Client: My target is the bacterial protein Lmo2827: MRGYYDEISFDVNTTAKKMHLFLLRSIASYDVTPEQWSVLEGIEANEPISQKEIALWTKKDTPTVNRIVDVLLRKELIVREISTEDRRISLLSLTEKGRKETNELRDIVEVSCEKMFAGVERADLEQFTAILKNISTNIE

My starting minibinder has 63 residues: SVEEMAKKTLELAKEVGGSEAEFIAYFAEIYLEEYRLNGDDPEEVIRELEKLFRELERLKARQ

Folding the sequences together gives this model.
């Protein structure tokens, strides 16, 4: 029924959903989603950082980042302060709670991702990454 | 409720079977497990789950 390339595309999309759900369940004890983790990771790496800059770093659109930042603020994992240099800019940083949870989450995510790729050789993963890049470029 | 609609959807997916139903089931599981963490409106999530349920009904009808 499905053509050759259509079947591959379907399999990639299905596997991506399975990976997302696996990660979501792996980090469930911290009450954050994989997308919220991505923003926490970006803030840790670049703090203090504006909401505009974190959107670029995470490759998420501005409305999506704003919703995630609001959730993270309510969870007290980050703080937002107006820049003293430009009052139009809000800067994000981790709280002490956020830093502790981000460190613990990183360990869990690393283990979970290793499980996802168990049995796949590094050289194959490198080729897989190149294939993903090629596909991404083709549909830009 | 989101839980009730997701359960109905997952049960239908198991009944229909096959790769397309499995794919739809993953969406339903993600909606169920994420919506509170995202602060999503439960009514909007229920509507999304209903769309998935109707898609499963269409798949079942083709069998």

Where does it sit?

Consultant: Its second helix lies along a mostly helical site that includes target F10, K17, H20, L21 and R25, with loop residues such as R2 and T33 at the ends. All structures and binding effects here are computed estimates that still need experimental confirmation.

Client: Binder L37 rests against target D31 and T33 and makes a backbone hydrogen bond to Q36. Does L37→S bind more tightly than the parent sequence, meaning the best design so far?

Consultant: No, predicted binding is far weaker. The mutant has no reliable pose, possibly because serine is too small and polar to cover that loop.

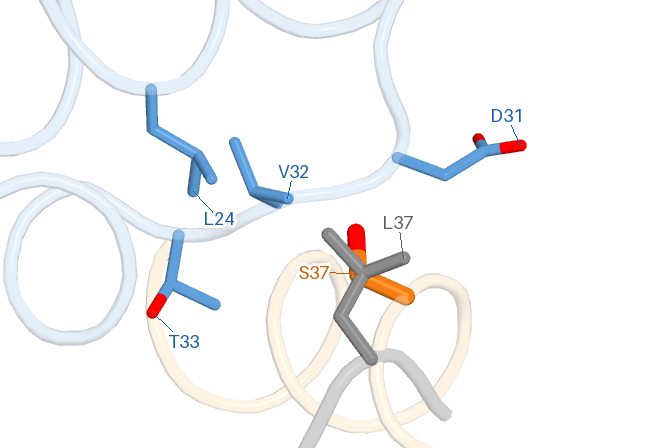
L37→S overlaid on the parent pose near target L24, D31, V32 and T33, with the old side chain gray, the new one orange and target residues blue. These views use one predicted model apiece and draw its polar contacts as dashes; a bond that most other predictions lack is treated as absent in the text.

Client: Binder S19 only grazes target R2 and F10. Is S19→V tolerated without loss of affinity?

Consultant: No, predicted affinity falls sharply, and no clear placement emerges. Valine branches near the backbone, which may suit this helix poorly.

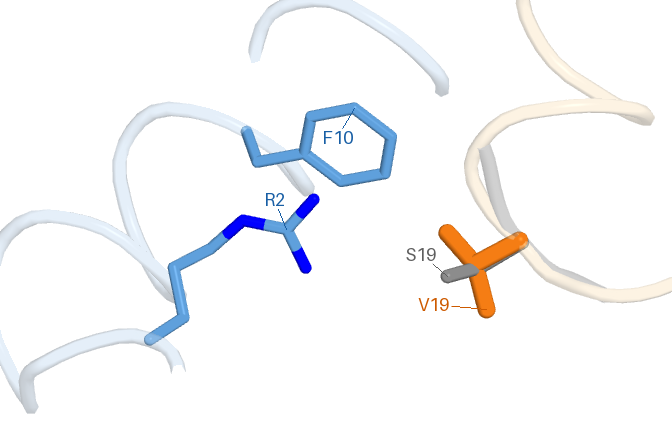
S19→V overlaid on the parent pose beside target R2 and F10.

Client: Binder E20 forms a salt bridge with target R2 and touches F10, while binder F23 lies against F10, N13 and T14. Up, down or flat after E20→K/F23→W?

Consultant: Far down in the predictions, with no settled pose. Lysine could repel R2 and tryptophan could crowd the target helix, but their effects can't be separated.

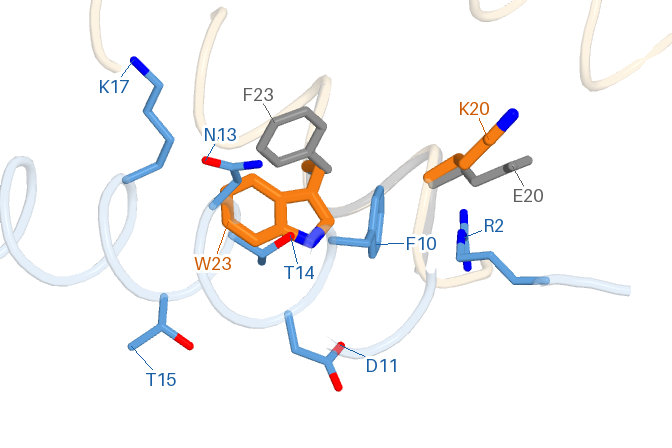
E20→K/F23→W overlaid on the parent pose near target R2, F10, N13 and T14.

Client: Suppose I claim that S19→R, replacing that lightly engaged serine, makes a better binder. Do you agree?

Consultant: I agree, it is predicted to bind better. R19 forms salt bridges with target E7 and D11 and leans on F10, although binder I30 loses contact with K17. Arginine probably reaches acidic groups that serine cannot. This mutant becomes the parent sequence.

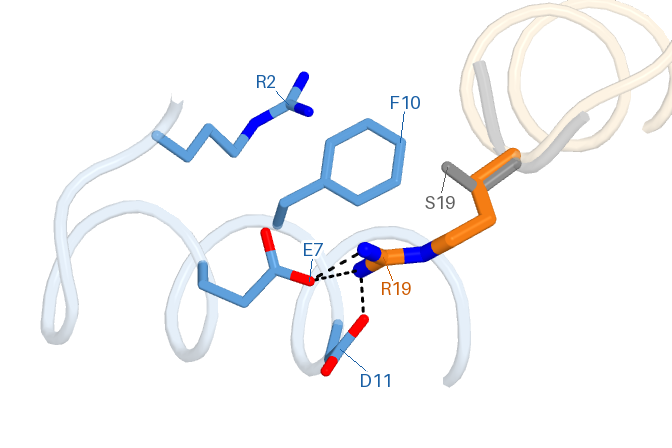
S19→R with target R2, E7, F10 and D11.

Client: Does R19→L, replacing the partner of target E7, D11 and F10, tighten binding?

Consultant: No, computed binding is much weaker and the placement is uncertain. Leucine might still touch F10, but it cannot form either salt bridge.

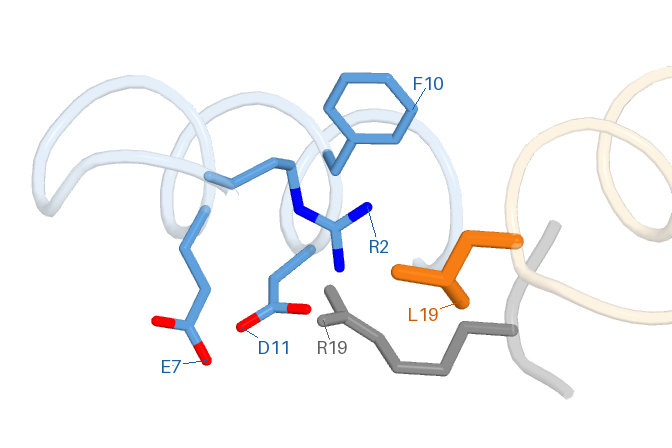
R19→L with target R2, E7, F10 and D11.

Client: In this parent sequence, binder F23 contacts target F10, N13, T14 and K17. Is F23→I tolerated?

Consultant: No, much of the predicted affinity is lost, along with a dependable pose. Isoleucine is also hydrophobic, so the broad, flat shape of the ring seems to matter.

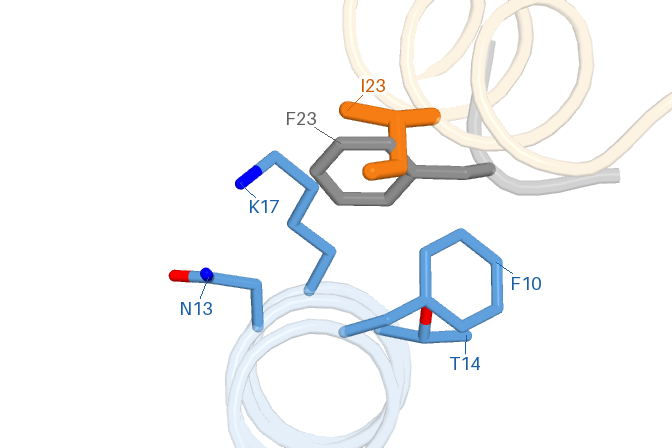
F23→I with target F10, N13, T14 and K17.

Client: Binder I30 nestles against target H20 and L21, and binder E33 forms a salt bridge with R25. Which way does binding go after I30→Y/E33→Y?

Consultant: Steeply down, as modelled, with no convincing arrangement. Tyrosine may be too large at 30, and it removes the charge at 33. Either could be responsible.

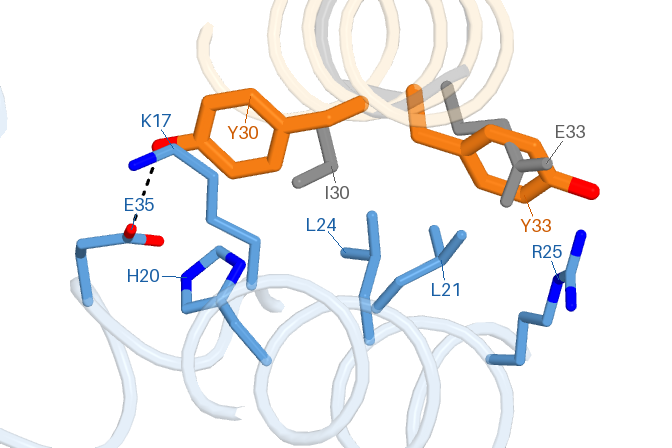
I30→Y/E33→Y with target H20, L21, L24 and R25.

Client: Say I30→H alone, at that contact with target H20 and L21, makes a better binder. Agree or disagree?

Consultant: Disagree; it is expected to bind far worse. Its contacts can't be assigned reliably, but a polar ring plausibly replaces isoleucine's hydrophobic packing poorly.

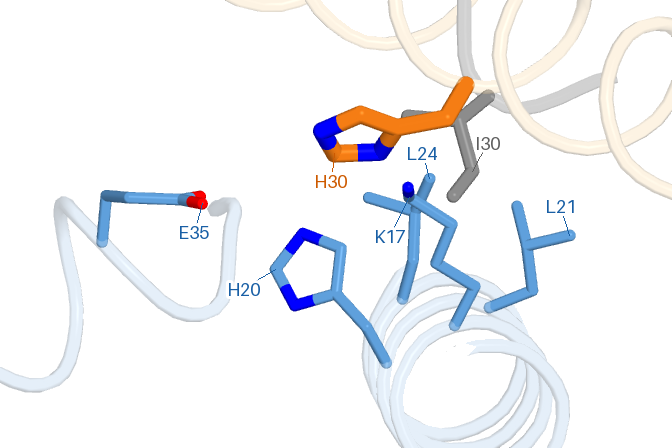
I30→H with target K17, H20, L21, L24 and E35.

Client: Binder R19 pairs with target E7 and D11, binder E20 pairs with R2, and both touch F10. Does R19→W/E20→Y bind more tightly?

Consultant: No, it is predicted to bind far more weakly, without a defined pose. Together the swaps remove the charges behind those salt bridges, and aromatic bulk apparently doesn't compensate.

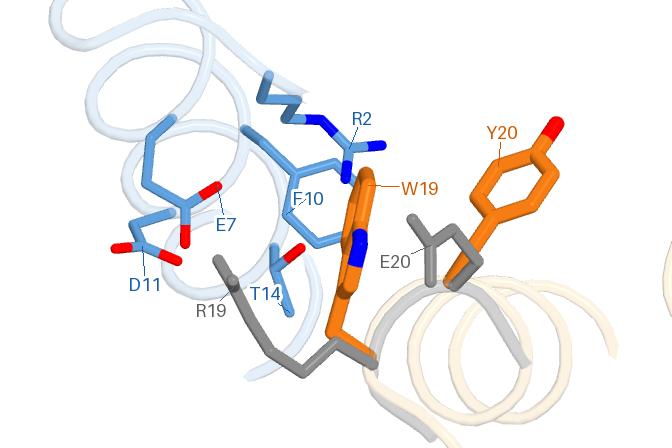
R19→W/E20→Y overlaid on the parent pose near target R2, E7, F10 and D11.

Client: Binder F27 rests on target K17, while binder E34 hydrogen-bonds to H20 and touches L24 and T33. Does affinity survive F27→V/E34→D?

Consultant: No, the computed loss is large, and the pose is unresolved. The shorter aspartate may fall short of H20, though valine could also be at fault.

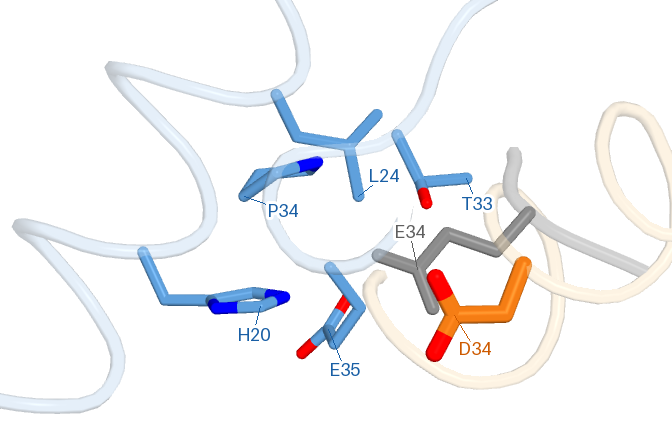
E34→D with target H20, L24, T33, P34 and E35.

Client: R19→K/E33→Q changes the binder's partner for target E7 and D11 and one of its partners for R25. Up, down or flat?

Consultant: Well down in the predictions, with no trustworthy placement. Lysine keeps the charge but may not span both acids as arginine does, and neutral glutamine cannot form a salt bridge. Neither swap can be singled out.

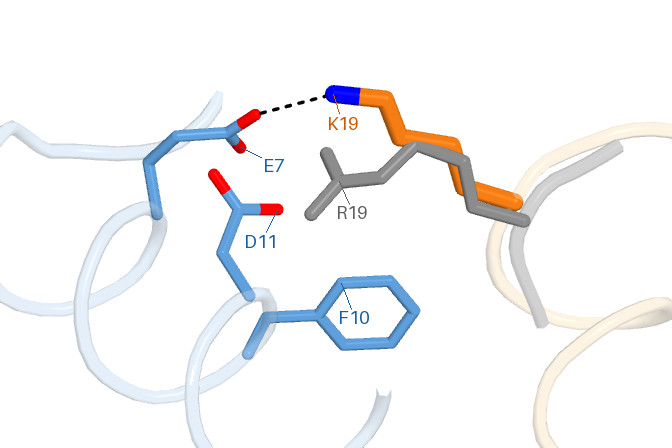
R19→K with target E7, F10 and D11.

Client: Binder Y26 lies across target T14, K18 and L21. Would you agree that Y26→W improves binding?

Consultant: No, it is modelled as far worse and finds no consistent fit. The larger double ring may be hard to accommodate against the target helix.

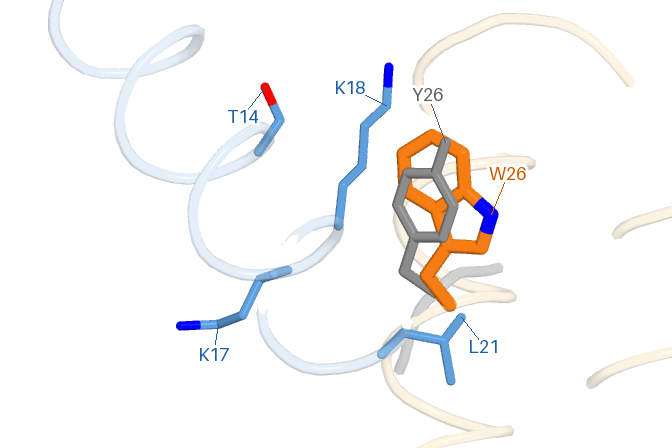
Y26→W with target T14, K17, K18 and L21.

Client: Does Y26→L, replacing the same tyrosine over target T14, K18 and L21, bind more tightly?

Consultant: Yes, predicted binding is tighter. L26 settles against target K17 and K18, and binder E33 gains contact with L24. A compact hydrophobic side chain probably fits the lysines' carbon stems better than either aromatic does. The parent sequence now carries R19 and L26.

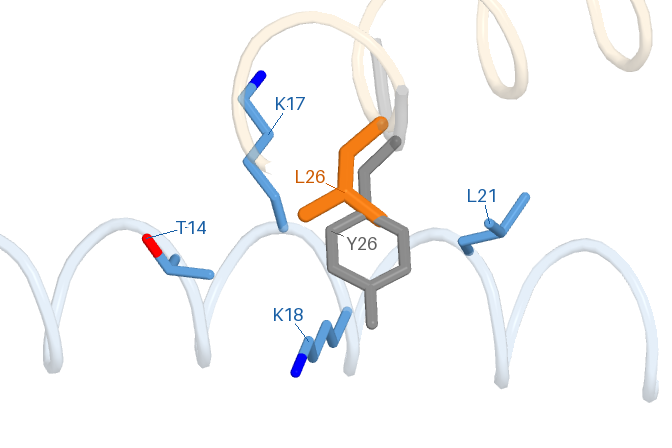
Y26→L with target T14, K17, K18 and L21.

Client: Is L37→E tolerated, where the binder's leucine meets target D31, T33 and Q36?

Consultant: No, expected affinity drops heavily, with no secure pose. Glutamate may be repelled by D31, and since serine also fares badly, losing hydrophobic contact is a plausible shared cause.

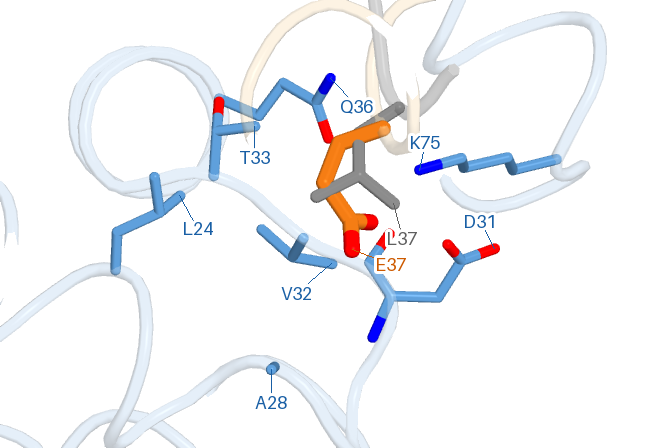
L37→E with target L24, D31, T33, Q36 and K75.

Client: Binder E34 still hydrogen-bonds to target H20 and touches L24 and T33. Up, down or flat after E34→Y?

Consultant: Far down, by prediction. Yet Y34 hydrogen-bonds to target H20 and E35 and contacts L24 and T33. Binder L37 gains contact with L24 but loses its backbone hydrogen bond to Q36. That could reflect a shift at this end of the helix, but the contacts don't explain so large a drop.

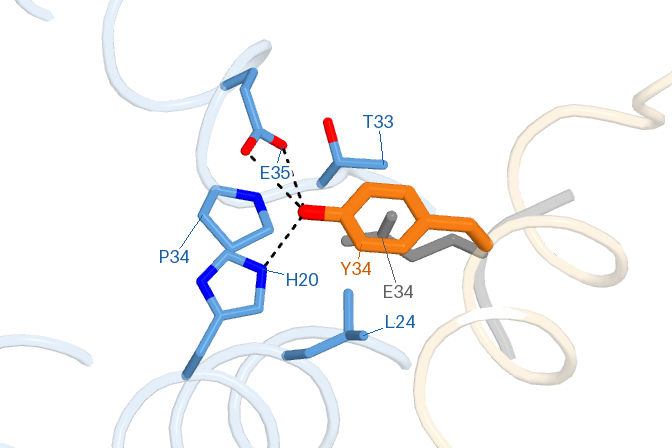
E34→Y with target H20, L24, T33, P34 and E35.

Client: Binder F27 leans on target K17, and binder Y31 has no lasting target contact. My claim is that F27→N/Y31→I binds better. Agree?

Consultant: Agreed, computed binding improves. N27 keeps the contact with target K17 and adds a hydrogen bond to it. Binder F23 picks up contact with K17, while E33 loses L24. The hydrogen bond may help, but I31 could contribute through the binder's own packing, so neither gets sole credit. Both join the parent sequence.

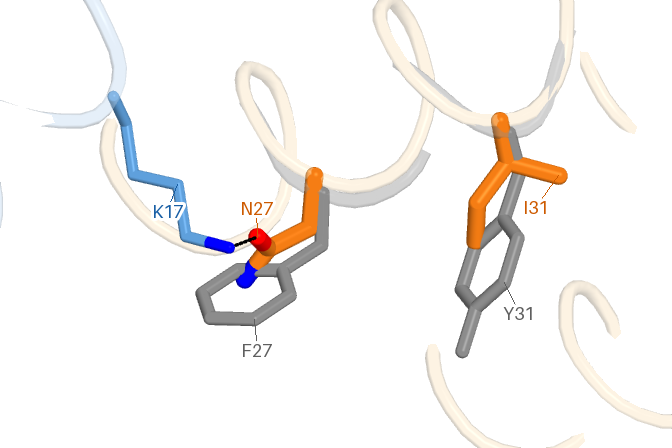
F27→N/Y31→I with target K17.

Client: Binder E33 pairs with target R25, and binder E34 meets H20, L24 and T33. Does E33→G/E34→H tighten binding?

Consultant: No, modelled binding is much weaker, and the pose is unclear. Glycine removes a salt bridge and may loosen the helix, while histidine may not reproduce the bond to H20.

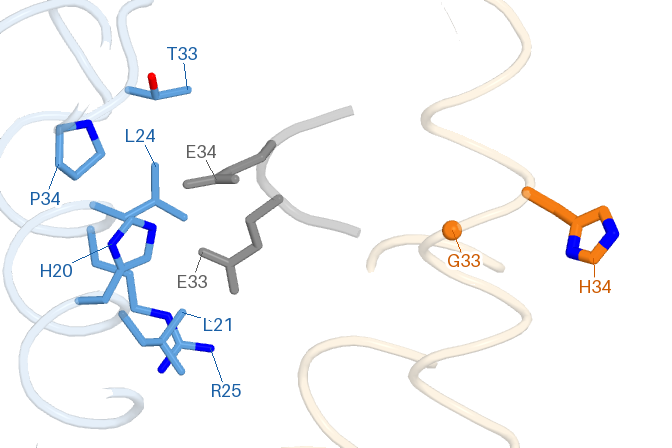
E33→G/E34→H overlaid on the parent pose near target H20, L24, R25 and T33.

Client: Binder I30 now contacts target K17, H20 and L21, and binder N38 hydrogen-bonds to Q36. Is I30→A/N38→H tolerated?

Consultant: No, predicted affinity is far lower, with no reliable placement. Alanine could leave a gap, and histidine could disrupt the bond to Q36; their shares are unknown.

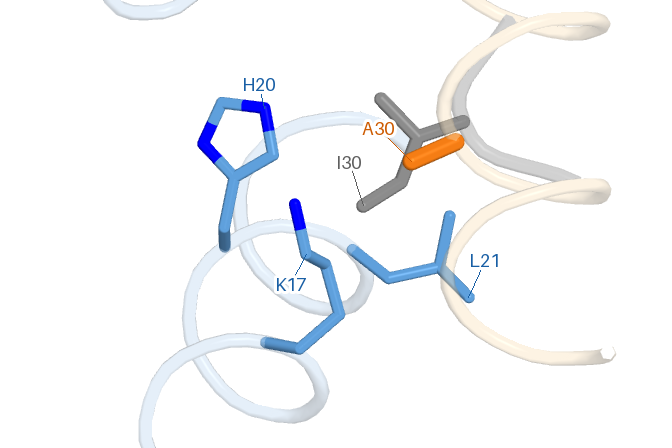
I30→A with target K17, H20 and L21.

Client: Which design comes out best overall?

Consultant: The one carrying S19→R/Y26→L/F27→N/Y31→I, which has a well-defined modelled interface and is predicted to bind far better than the start: SVEEMAKKTLELAKEVGGREAEFIALNAEIILEEYRLNGDDPEEVIRELEKLFRELERLKARQ

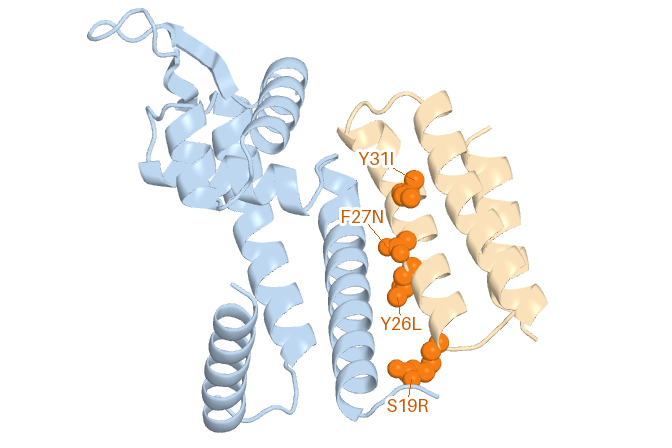
The whole final complex, with the target pale blue, the binder pale orange and side chains that differ from the start as orange spheres.

Client: So what does this target want from a binder?

Consultant: The predictions favor a helix with a closely fitted hydrophobic middle and complementary charges on either side. At one end, binder R19 reaches target E7 and D11, while binder E20 and E22 pair with R2 and K18 respectively. Further along, binder E29 and E33 pair with target R25.

In the middle, they favor phenylalanine at 23 over target F10, leucine at 26 against K17 and K18, and isoleucine at 30 against H20 and L21. Asparagine at 27 bonds to K17, though its benefit is seen only alongside I31. At the far end, binder E34 and N38 hydrogen-bond to target H20 and Q36, and binder L37 covers the loop.

The predictions argue against valine or leucine at 19, isoleucine at 23, tryptophan at 26, histidine at 30, tyrosine at 34, and serine or glutamate at 37. Removing the acids at 20 or 33 also looks risky, although that evidence comes only from paired swaps.